Researcher: How does a binder grip a surface of strands and loops where small nonpolar side chains lie among charged ones? The target is an anti-sigma factor from Pseudomonadota, possibly a single domain of it.

Target sequence: MFVNADFTRRAVVATDQYEWVDSPQSGVERILLDRLGGEKARATSIVRYAPASCFPRHQHPGGEEILVLAGEFFADGQRYIRGSWIRLPAGEYPDIVAAENGATVYLNTGHLAGVVAGVAPW

Starting minibinder, 77 residues: SPLSEEEKEELRRLMRRFDERFSELLAGGNMREVYEFVVAAARTMSRLAAGDPEMEEEVKQLLLRWFRRIKEAERRQ

Modeller: All the structures and binding outcomes here are computed, and none is measured.

Researcher: Binder Y35, in helix 2, rests against target F74, G77, Q78 and R79. Does the Y35D variant lose affinity?

Modeller: Yes, predicted affinity falls sharply, and no reliable bound arrangement emerges. A short, charged aspartate probably cannot replace the ring's broad packing surface.

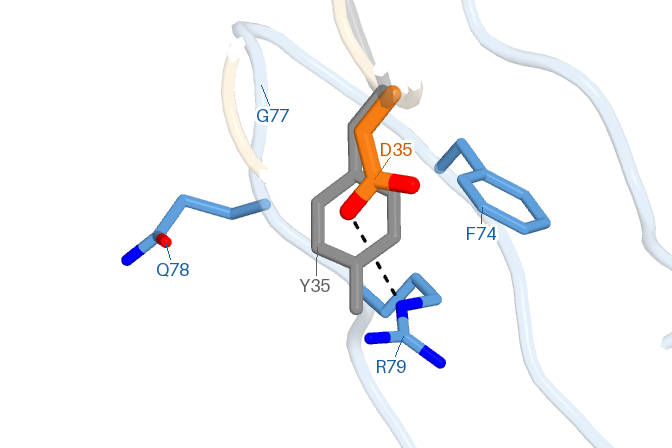
Y35D beside target F74, G77, Q78 and R79, with the old side chain gray, the new one orange and target residues blue. Throughout, dashed lines are the polar contacts of just the one model drawn; the description keeps to bonds found in a majority of the models.

Researcher: Binder E74, in helix 3, forms a salt bridge with target R79. In what direction, if any, would E74S move binding?

Modeller: Predicted binding stays about level. Serine hydrogen-bonds to R79, suggesting that the charge pair is dispensable. The starting design remains the parent.

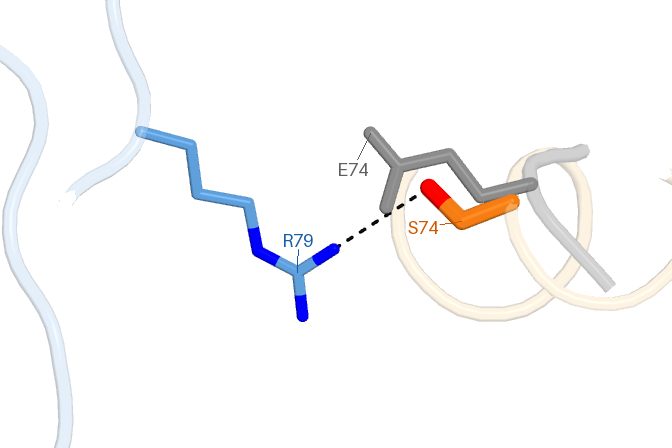
E74S beside target R79.

Researcher: Binder S46, in helix 2, only grazes target C54. What would you anticipate from S46F?

Modeller: A predicted improvement. The ring lies against target S53 and C54, probably covering surface that serine leaves open. Elsewhere, binder K60 gains contact with target A52, while binder F67 loses target A98. This variant becomes the parent.

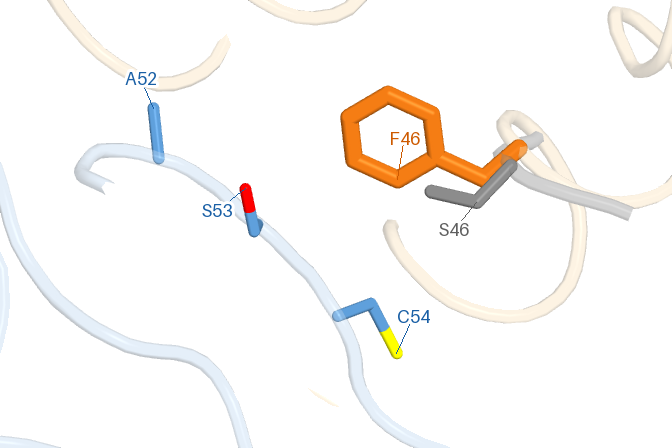
S46F with target A52, S53 and C54.

Researcher: Binder F67, in helix 3, contacts target A52, F74, V97, A99 and E100. Does F67L cost affinity?

Modeller: Yes, the computed loss is large. Leucine keeps the other contacts but misses V97, and binder K60 leaves target A52. The smaller side chain seems to underfill this largely nonpolar patch.

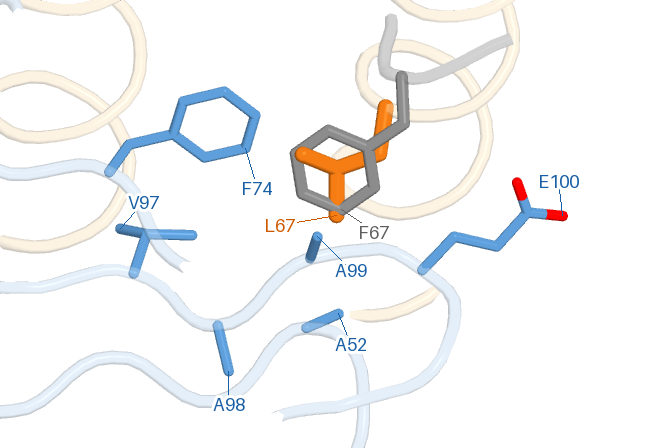
F67L with target A52, F74, V97, A98, A99 and E100.

Researcher: Binder K71, in helix 3, makes salt bridges with target E72 and E100 and lies against the like-charged R79. Which way would K71Y move binding?

Modeller: Steeply downward in the prediction, with no dependable placement of the binder. Losing the positive charge between two glutamates is a likely cause.

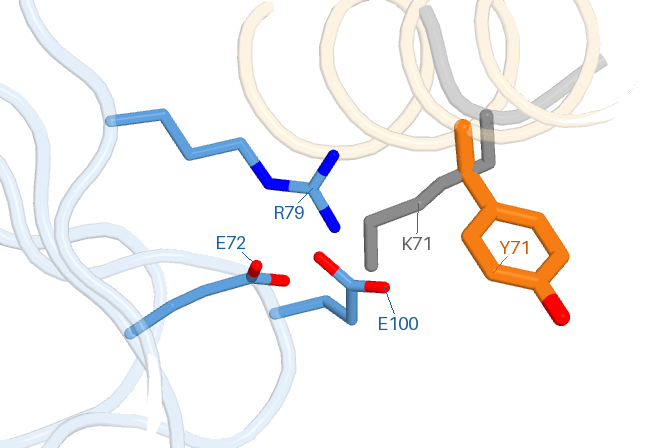
K71Y laid onto the parent's pose, with target E72, R79 and E100.

Researcher: Binder L63, in helix 3, just brushes target A52. What would you expect of L63A?

Modeller: A large decline in predicted binding. Alanine makes no consistent target contact, although binder R43 gains one with target C54. The contacts don't explain so large a drop; leucine may support the binder's own fold.

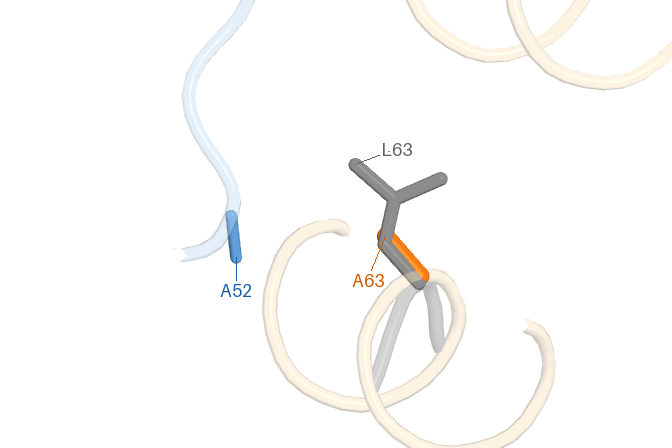
L63A near target A52.

Researcher: Binder E36, in helix 2, sits against target G77. Does the E36R variant lose affinity?

Modeller: No, it gains predicted affinity. Arginine still touches G77, and reversing the charge plausibly suits the neighbouring acidic D76 on the target. The parent is now S46F+E36R.

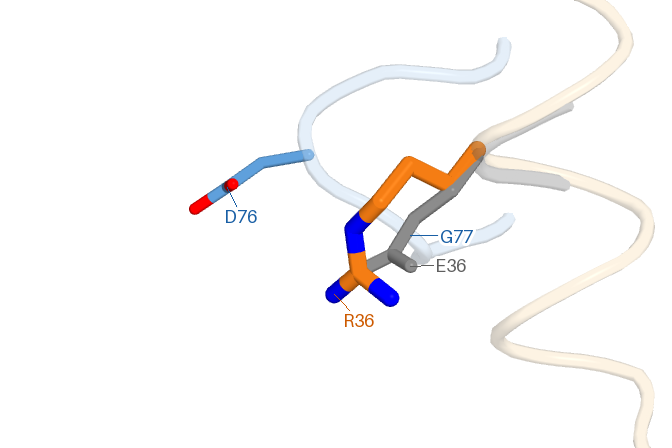
E36R with target D76 and G77.

Researcher: Binder E74 still pairs with target R79. In what direction would E74L move binding?

Modeller: Upward, as modelled. Leucine lies against R79, and binder R43 gains contacts with target C54 and P56. Arginine has a hydrocarbon stem, and packing there may be worth more than a salt bridge that competes with water. The parent becomes S46F+E36R+E74L.

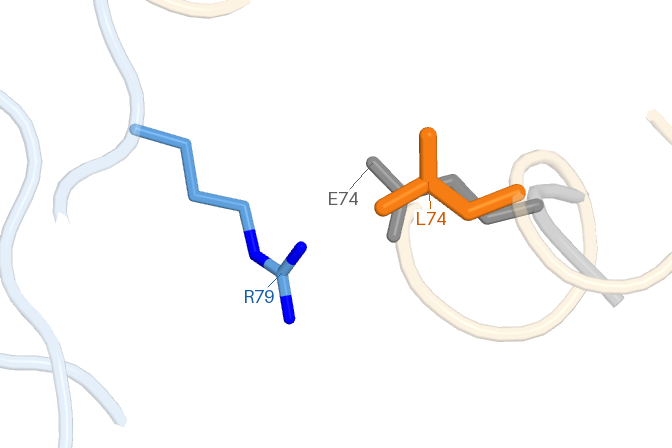
E74L beside target R79.

Researcher: Binder R43, in helix 2, touches target C54 and P56 and forms a salt bridge with D95. What would you anticipate from R43P?

Modeller: A severe predicted decline. Proline touches C54 and D95 but loses P56 and the salt bridge. Lacking a backbone NH, it may also distort the helix.

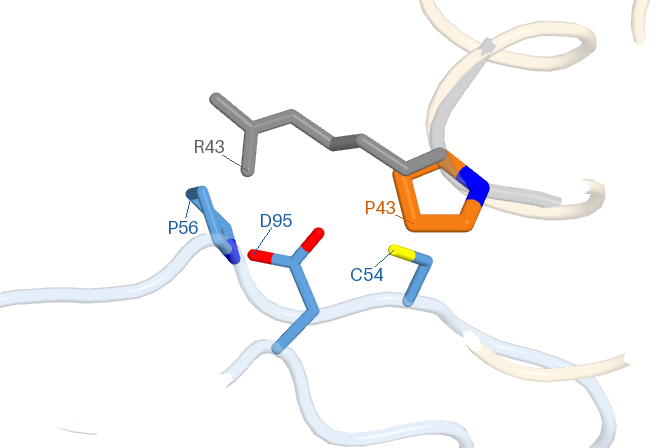
R43P with target C54, P56 and D95.

Researcher: Binder K60, in helix 3, leans on target A52. Does K60N lose affinity?

Modeller: Yes, much of the predicted affinity goes, and the binder's placement becomes uncertain. Asparagine is shorter and less suited to helices, which may matter, but the A52 contact alone hardly explains the loss.

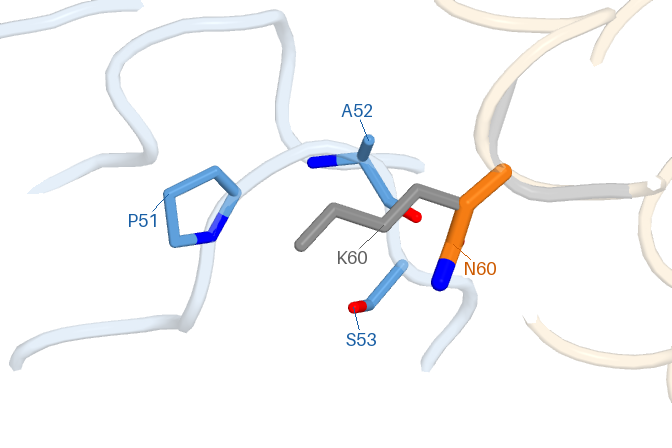
K60N laid onto the parent's pose, with target P51, A52 and S53.

Researcher: Binder F46 covers target S53 and C54. Where would F46I take binding?

Modeller: Far downward, by prediction. Isoleucine touches both residues and binder L63 gains target A52, but binder R43 loses target P56 and binder K60 loses A52. A branched side chain may fit differently from a flat ring, unsettling its neighbours.

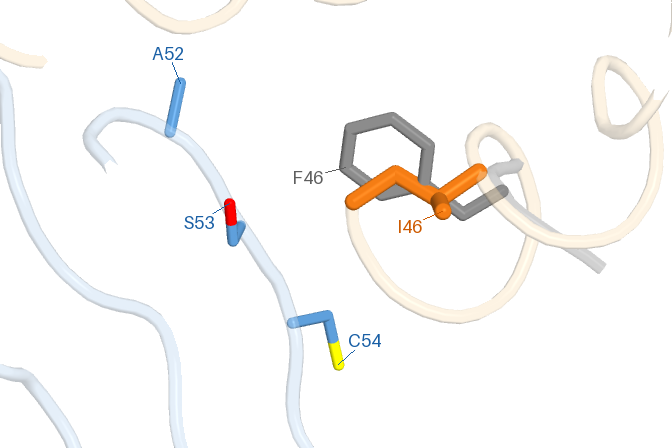
F46I with target A52, S53 and C54.

Researcher: Binder K71 bridges target E72 and E100. If you tried K71N, what would you expect?

Modeller: A decline in computed binding. Asparagine only skims target E72 and R79, and binder I70 loses contact with target F74. As with tyrosine, the missing charge is the likely problem.

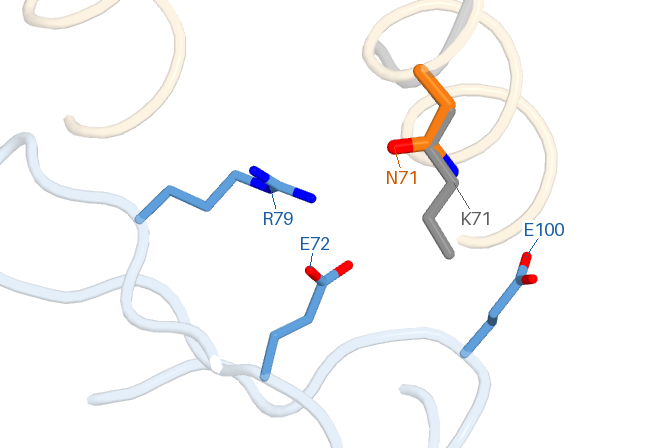
K71N with target E72, R79 and E100.

Researcher: F46S removes the binder's ring from target S53 and C54, restoring the original serine. Is affinity lost?

Modeller: Yes, the predicted loss is large. Serine scarcely reaches C54. Binder K60 and I70 lose target A52 and F74 respectively, though binder L63 gains A52. The other retained mutations apparently cannot make up for the ring.

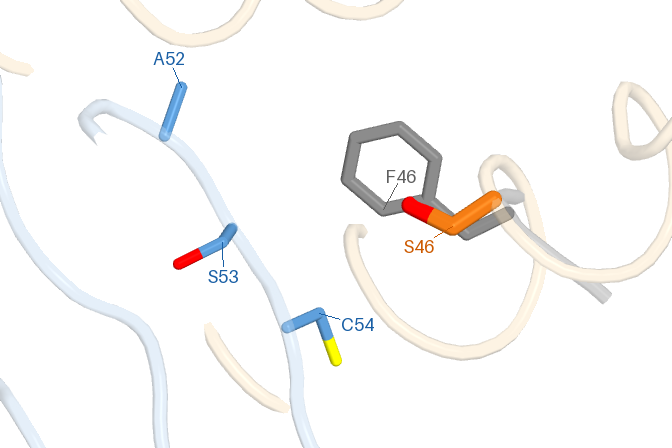
F46S with target A52, S53 and C54.

Researcher: Binder R43 spans target C54, P56 and D95. Which way would R43Y move binding?

Modeller: Sharply downward in the prediction, leaving no trustworthy bound structure. Tyrosine offers bulk, but probably cannot replace arginine's flexible reach and its charge pairing with D95.

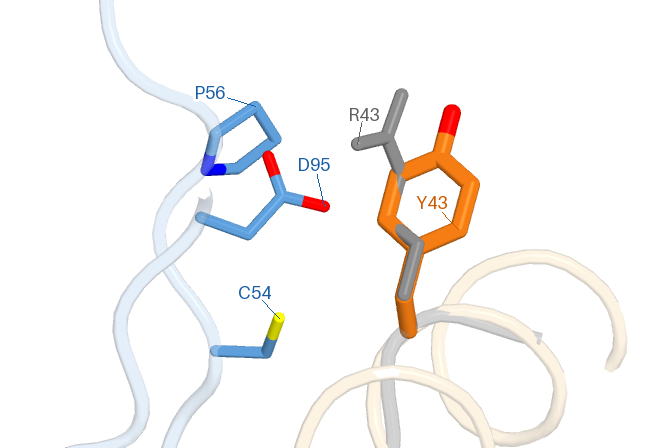
R43Y with target C54, P56 and D95.

Researcher: And what would you anticipate from R43D, replacing that same partner of target D95?

Modeller: A large fall in modelled binding. Aspartate puts negative charge near D95, presumably turning attraction into repulsion. Binder A42 gains target C54, while binder I70 loses target F74.

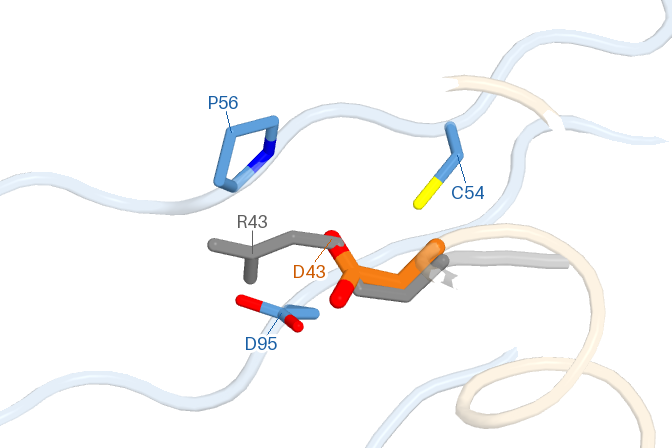
R43D with target C54, P56 and D95.

Researcher: Binder R32, in helix 2, rests on target G77. Does the R32Q variant lose affinity?

Modeller: No, predicted affinity is roughly preserved. Glutamine makes only glancing contact with target G77 and Q78, so arginine's packing seems to add little. The parent keeps R32.

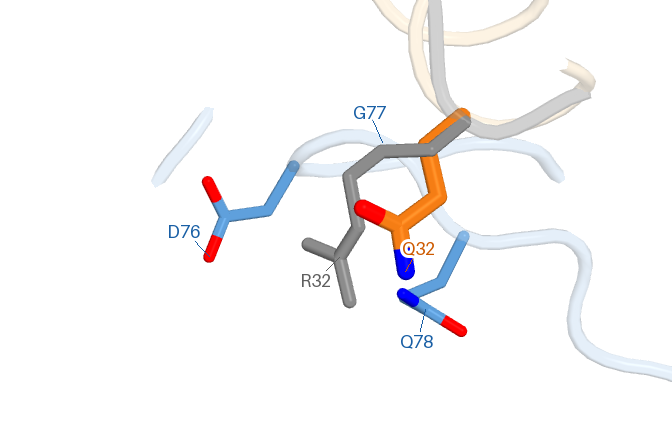
R32Q with target D76, G77 and Q78.

Researcher: Which design comes out best overall?

Modeller: S46F+E36R+E74L, which is predicted to bind far better than the start. Its interface is modelled with confidence and includes a salt bridge from binder R36 to target D76.

Final sequence: SPLSEEEKEELRRLMRRFDERFSELLAGGNMREVYRFVVAAARTMFRLAAGDPEMEEEVKQLLLRWFRRIKEALRRQ

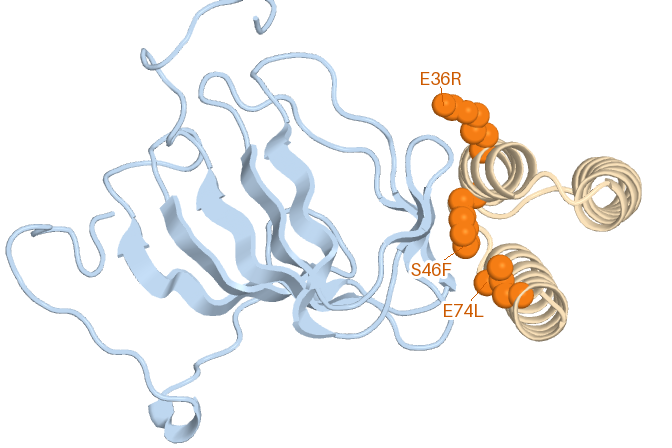
The whole final complex, with the target pale blue, the binder pale orange and side chains that differ from the start as orange spheres.

Researcher: What does this target want from a binder?

Modeller: The predictions favor aromatic packing flanked by complementary charges, presented by helices 2 and 3. Binder Y35 covers target F74 and G77 through R79, binder F46 covers S53 and C54, and binder F67 fills the patch around A52, F74 and V97. Binder V39, L64 and I70 add packing, though no variant tests them.

Long, positive side chains are favored at binder positions 36, 43 and 71, facing target D76, D95 and the E72/E100 pair respectively. At binder position 74, leucine against target R79 does better than a salt bridge. Binder K60 and L63 are worth keeping despite their modest contacts, while position 32 tolerates glutamine.

The predictions argue against replacing the rings with smaller side chains, even hydrophobic ones at 46 and 67, against giving up the positive charge at 43 or 71, and against placing proline or an acid opposite target D95.